Substitutions in a minibinder modelled against a DUF4919 domain-containing protein

Target, from Flavobacteriales: MSENDKKLIPYFQSKDLKKSDYAEIIKISNASLKEFPLNLRVMNFLGYIYHLDGNEAMANKVSHNFYGLFSAIFSSGDGRDCKTGFHVISVSHEYVVMNMLELEIASQGLSGDCDYLSLPKDKYKLPGVYFNITKLKEKGFDF

Starting binder, 68 residues: MFLFLFSNISKLSKKQKKSIREFLRSFLKSMKGVSKRELRRMVRILREYLGDEGSFIVKEINKFLKEN

The two are predicted to dock like this:
Amino acid sequence: MSENDKKLIPYFQSKDLKKSDYAEIIKISNASLKEFPLNLRVMNFLGYIYHLDGNEAMANKVSHNFYGLFSAIFSSGDGRDCKTGFHVISVSHEYVVMNMLELEIASQGLSGDCDYLSLPKDKYKLPGVYFNITKLKEKGFDF
Amino acid sequence: MFLFLFSNISKLSKKQKKSIREFLRSFLKSMKGVSKRELRRMVRILREYLGDEGSFIVKEINKFLKEN
């Protein structure tokens, strides 16, 4: 996790974001995206902050970039077994997918060439989500 | 585990949920060439994990699809 991403954690967790925070969040978020242009979590948050700030042009621009990458990952599988697991190039993308699916994570483990994120017992219709990490392993991406 | 904007919808305040809903609506509206097929696929997959009525995101996507 980059230093810029660490600075964003309090804002990610805030239940009362203030307008006085927006400029700082935008500054840190753009610095983070310069370091890791495929940082889906930061793209999504930055789009939300631009929206709250009334900057719909920038909100749409960043959110379209988010959707383009997210939809590519989401179209690569259905998460139901390792063969049809979502293809990812960063562990952070796995968490973004879980968040967009509104899923809590009970545990994380490996299953062959896949990461498996298990779900809490008796809360969801399925037991977990498979992610194909072959390209992550080969390229050494780890965010 | 990190807690981020979308990490647990049930823990969000009523004000936060409203604000995120407005953001999602604005974004979906701005996507003039959005693939309805991809959105319907997303809804289908979400329902496999969550069921129909408990998903914040499913409700907003379905509303957009009905209106467009």

The site spans target helices bearing Y48, H51, Y67, F70 and F74, and loops around G79, E102 and K125. The binder's first helix lies along Y48 to Y67, its second runs from F74 toward K125, and its third begins beside E102. All structures and binding outcomes are computed, not measured. Each trial modifies the reference, the best binder so far, and is compared with it.

Trial 1, M31W/R41Q, sends computed binding far down, and no reliable pose emerges. In the reference, binder M31 rests against target Y67, while binder R41 hydrogen-bonds to the backbone of target F74 and G77. Tryptophan may be too bulky or glutamine too short, but the two effects cannot be separated.

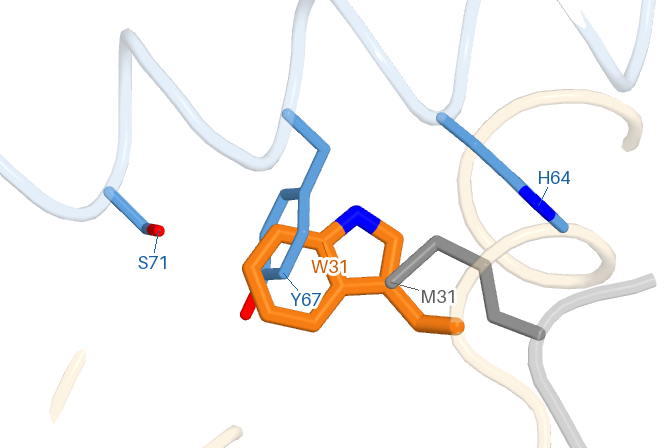
M31W laid onto the reference pose near target H64, Y67 and S71, with the old side chain gray, the new one orange and target residues blue. The close-ups each come from a single predicted structure, whose polar contacts are dashed; the text counts only contacts that most of the models share.

In trial 2, F4W/F6V leaves computed binding about level. In the binder's opening loop, W4 keeps the contact with target R41, whereas the smaller V6 leaves target N44 and only grazes N99. A ring at position 6 appears dispensable.

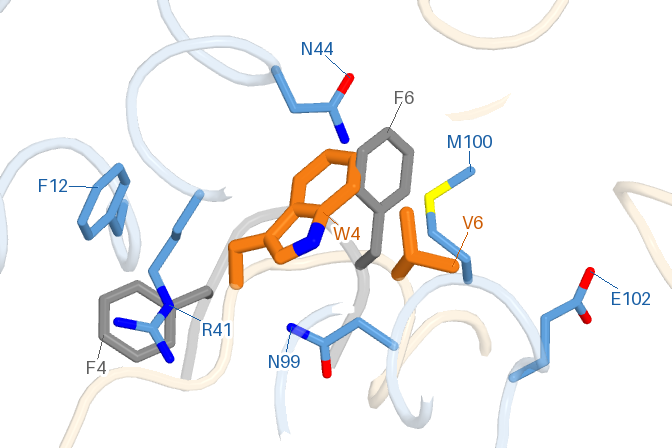
F4W/F6V near target F12, R41, N44 and N99.

Trial 3, L3I/E38F, is more likely to bind, by the model, and becomes the reference. In the second helix, glutamate 38 hardly reached target Y67 and S75; phenylalanine nestles against Y67, F70, S71 and F74. Position 3 remains peripheral, so the likelier cause is a ring replacing a charge beside this aromatic patch.

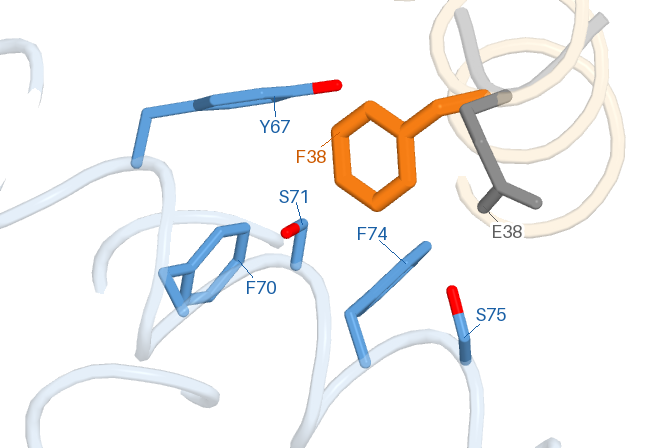
E38F with target Y67, F70, S71, F74 and S75.

With F23K/F38I/R47Q in trial 4, computed binding drops steeply and the pose becomes uncertain. The binder loses the F23 ring, which lay against target G47, Y48 and H51, and the newly added F38 ring. Binder R47 had no stable contact, which points toward the aromatic losses.

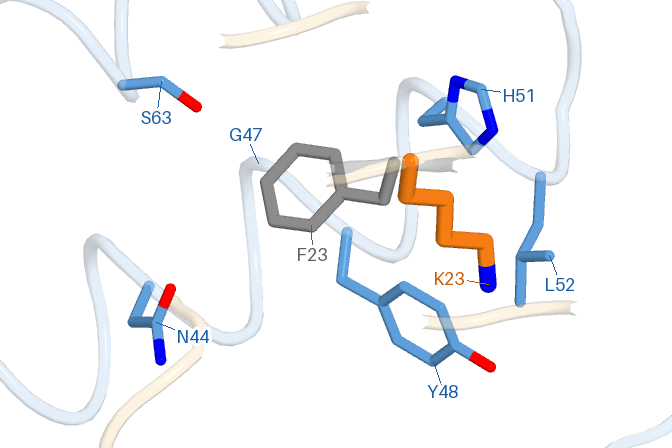
F23K laid onto the reference pose near target G47, Y48 and H51.

Trial 5, F27H/S35L, lowers computed binding. The smaller, more polar H27 keeps target Y67 but loses S63, and L35 touches Y67 where serine's backbone had made a hydrogen bond. The bond from binder S26 to target E56 also disappears, suggesting a less well seated first helix.

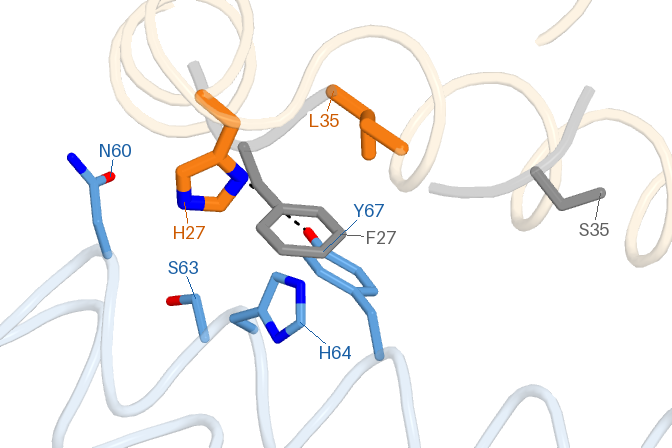
F27H/S35L near target S63, H64 and Y67.

The model finds trial 6, E22P/F56L, less likely to bind. L56 preserves the backbone hydrogen bond to target E102, and E22 had only brushed target H51. Proline may distort the first helix, consistent with binder S19 and I20 both leaving target Y48.

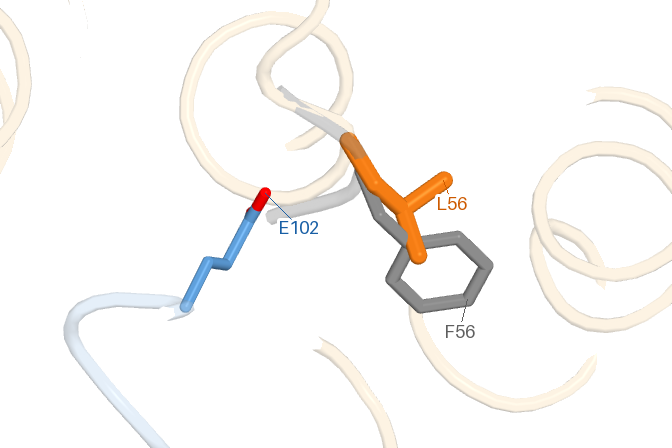
F56L beside target E102.

In trial 7, S7G/E53K raises computed binding, and both substitutions are kept. Loop position 53, previously without a steady partner, now lies against target K123 and Y124, presumably through lysine's long aliphatic stem. G7, like serine, scarcely meets target N99, while binder K11 regains a backbone hydrogen bond to target K15. Neither substitution is tested alone.

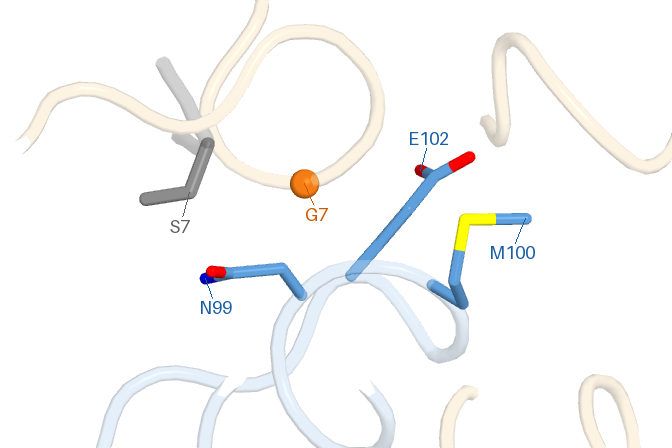
S7G near target N99, M100 and E102.

Computed binding goes up in trial 8, L46I/L50R/F56I, which becomes the reference. Leucine 50 touched target Y124; arginine retains that contact, reaches E102 and L103, and hydrogen-bonds to the E102 backbone. I46 still meets target L101, and I56 keeps its backbone bond to E102. Arginine's length and polar tip offer a plausible explanation, although all three changes arrive together.

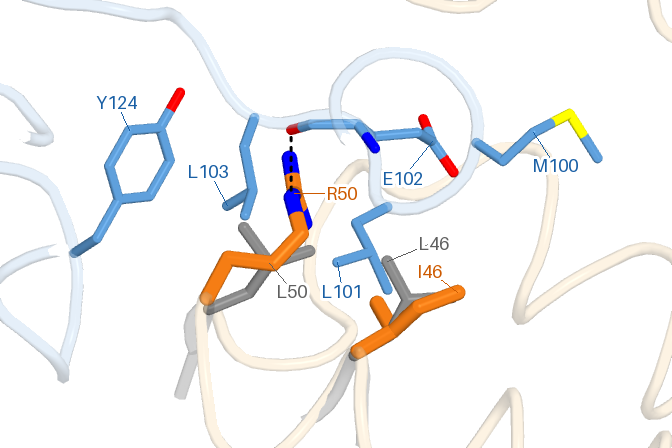
L46I/L50R with target L101, E102, L103 and Y124.

Trial 9, F23T/Y49A, is less likely to bind, by the model, and its pose shifts. T23 retains target Y48 but loses G47 and H51. A49 stays near target L103 and L126 but gives up V129 and tyrosine's hydrogen bonds to the backbone of D78, G79 and R80. Both small residues probably leave their sites underfilled.

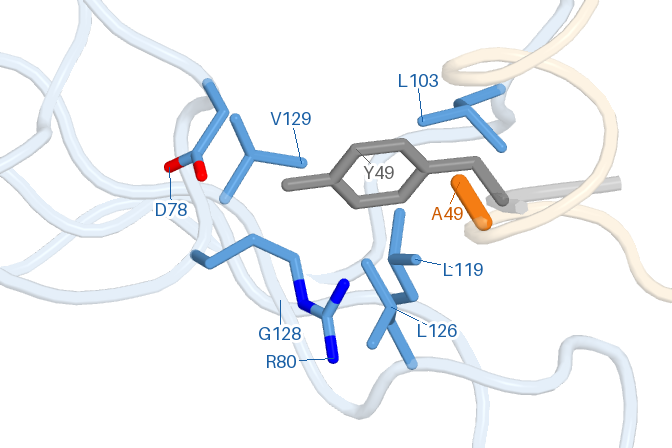
Y49A near target D78, R80, L103, L126 and V129.

N8D/I9T/S13T, in trial 10, makes little difference to computed binding. These binder loop positions have marginal contact or none, before and after. D8 brings a negative charge near target E104, without an evident net penalty.

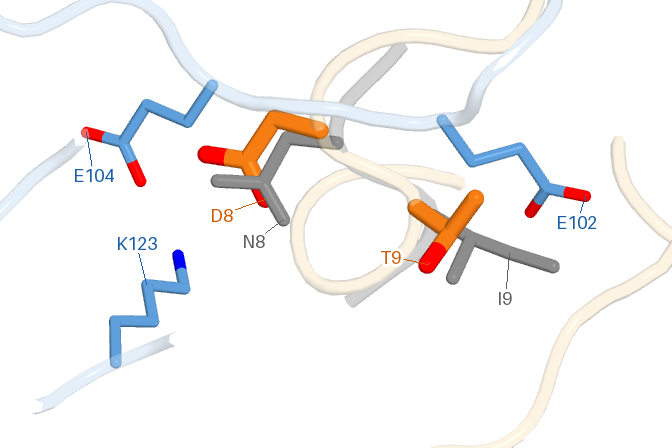
N8D/I9T near target E102, E104 and K123.

Trial 11, S19E/E22S, is about as likely to bind as the reference, by the model. E19 adds a hydrogen bond to target Y48 and a contact with L52, and S22 hydrogen-bonds to target H51. Such bonds may merely replace bonds to water, and the reference stays.

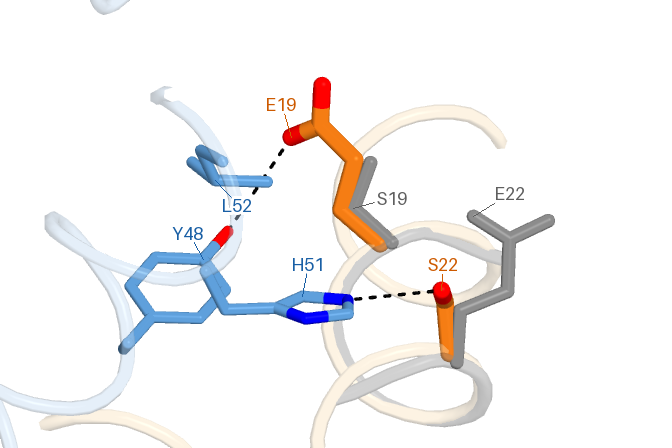
S19E/E22S with target Y48, H51 and L52.

In trial 12, M31Q/I57K cuts computed binding sharply, and the binder adopts a different pose. Q31 leaves target Y67 and only skims N60. I57 had lain against target M100 and E102, with a backbone hydrogen bond to E102; lysine holds none of these. Both positions seem to prefer nonpolar side chains, though either change could dominate.

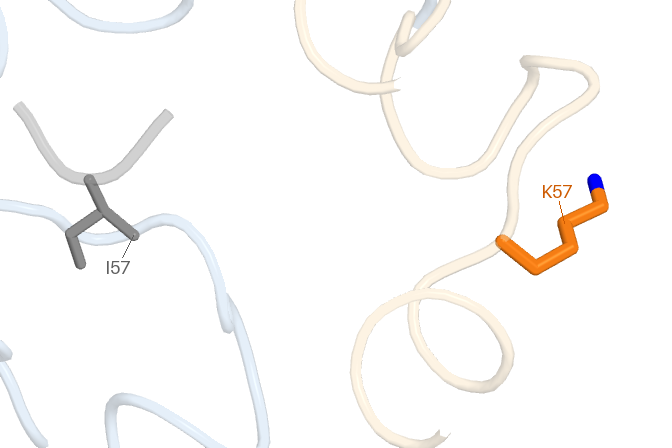
I57K with the old binder laid onto the new pose, where no target residue is close enough to draw.

Computed binding holds roughly steady in trial 13, F6K/S19E/V58A. K6 trades the contact with target N99 for glancing ones with E104 and I105, and position 58 stays at the fringe of target E102. E19 again engages target Y48 and L52, again without a net benefit.

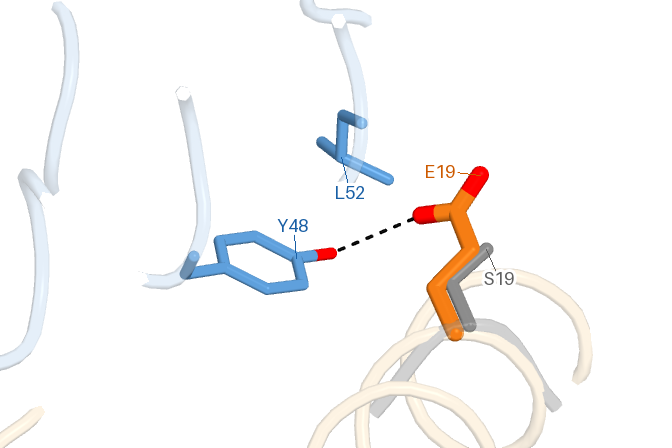
S19E beside target Y48 and L52.

Trial 14, S26G/R50Y, is far less likely to bind, by the model. Y50 reproduces arginine's contacts with target E102, L103 and Y124, while G26 loses the hydrogen bond to target E56. Glycine may also destabilize the first helix, and tyrosine removes a positive charge near E102, but the contacts alone do not explain so large a fall.

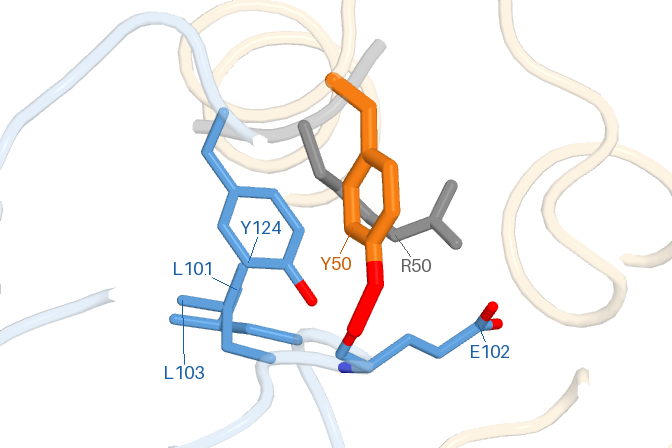
R50Y with target L101, E102, L103 and Y124.

For trial 15, M42F/Y49L, computed binding goes down. F42 keeps methionine's contacts with target F70, F74 and M100 and adds L101. L49 maintains backbone pairing with target K125 but loses L103, V129 and the hydrogen bonds to the D78–R80 backbone. As with alanine, the missing ring and hydroxyl are likely contributors.

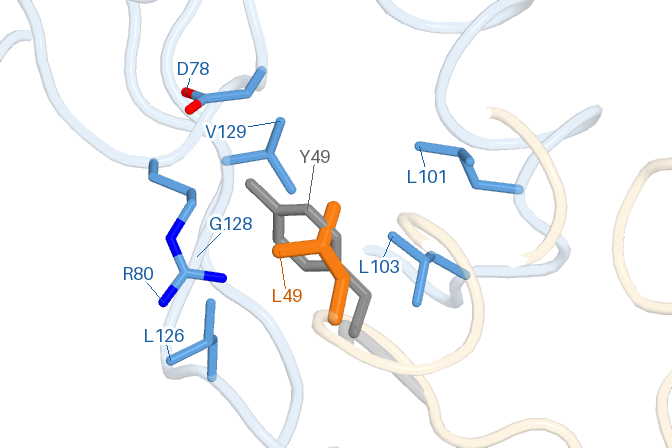
Y49L near target D78, R80, L103, L126 and V129.

Trial 16, I3V/S19K, leaves computed binding essentially unchanged. V3 makes only faint contacts with target F12, R41 and N99, and K19 lies along target Y48 and L52. Binder position 19 thus appears to tolerate either charge.

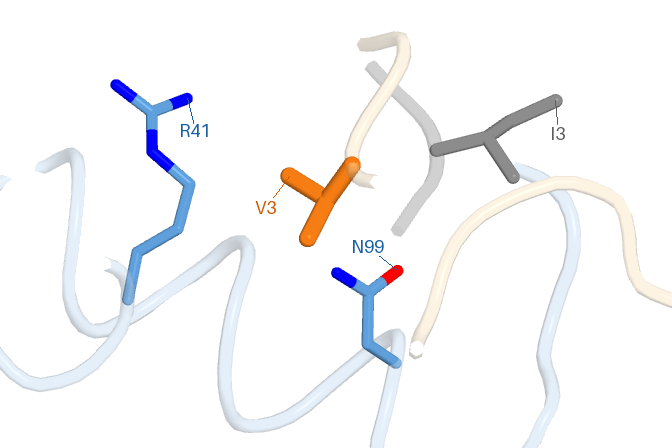
I3V near target R41 and N99.

By the model, M42S/I46N in trial 17 is less likely to bind. S42 retains target F74 but no longer reaches F70 or M100. N46 replaces a nonpolar contact with target L101 by a hydrogen bond to its backbone, which apparently cannot make up for the hydrophobic surface lost from the second helix.

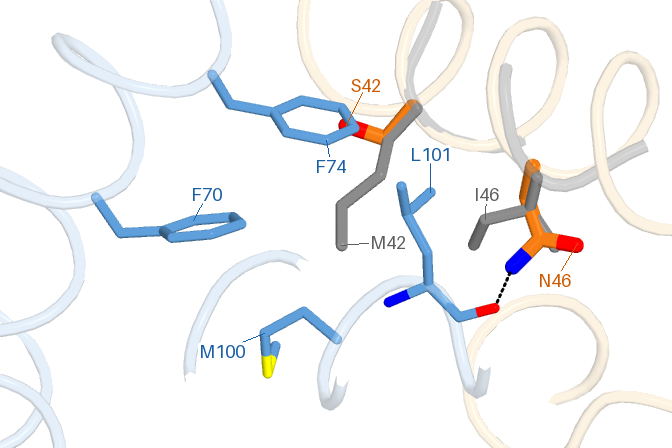
M42S/I46N with target F70, F74, M100 and L101.

In trial 18, M1L/F23D, computed binding declines. Terminal L1 only brushes target Y48. D23 keeps Y48 but, like threonine, loses target G47 and H51, suggesting again that a short polar side chain cannot cover the surface beneath the ring.

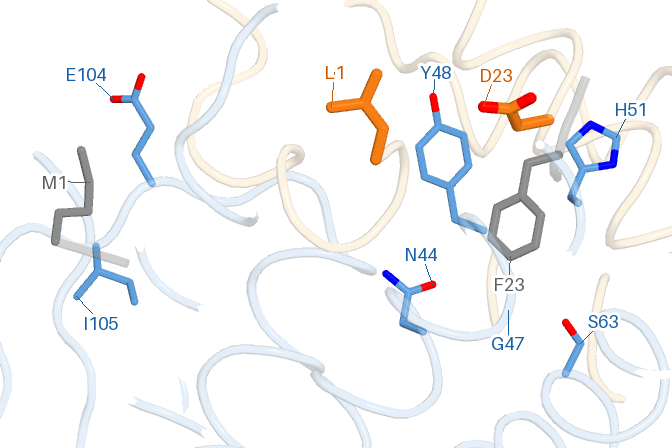
M1L/F23D near target N44, G47, Y48 and H51.

The best design is that of trial 8, which carries L3I/S7G/E38F/L46I/L50R/E53K/F56I. It has a confidently modelled interface and is predicted to be far more likely to bind than the starting binder.

Final binder: MFIFLFGNISKLSKKQKKSIREFLRSFLKSMKGVSKRFLRRMVRIIREYRGDKGSIIVKEINKFLKEN

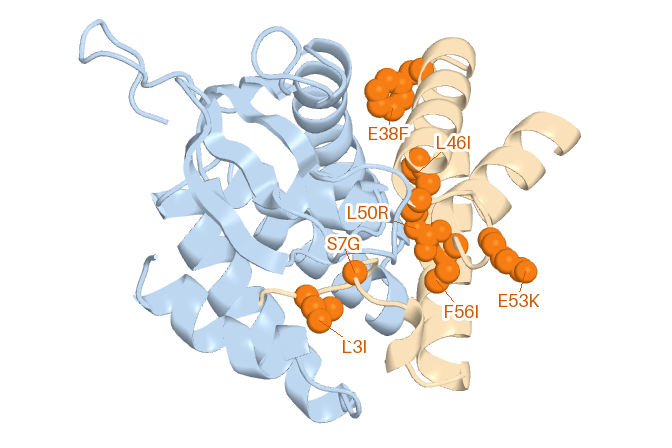
The final complex, with the target pale blue, the binder pale orange and side chains that differ from the start as orange spheres.

The predictions favor large nonpolar side chains along the target's helices, though each position is tested only alongside others. Binder F23 covers target G47, Y48 and H51; F27 and M31 meet target Y67; and F38 fills the patch formed by target Y67, F70 and F74. Binder M42, I46 and I57 continue this hydrophobic face across target F74, M100 and L101.

Toward the target's loops, the predictions favor long side chains with polar tips: binder R41 for the backbone of F74 and G77, Y49 for that of D78–R80, and R50 for that of E102. The final design also pairs binder S26 with target E56 and binder E48 with target R80. Binder positions 4, 6, 8, 9, 13, 19 and 58 appear tolerant, and extra hydrogen bonds at 19 and 22 bring no predicted gain. The changes to avoid, by the model, are small or polar replacements on the hydrophobic face, loss of the tyrosine at 49, and probably proline or glycine within the first helix.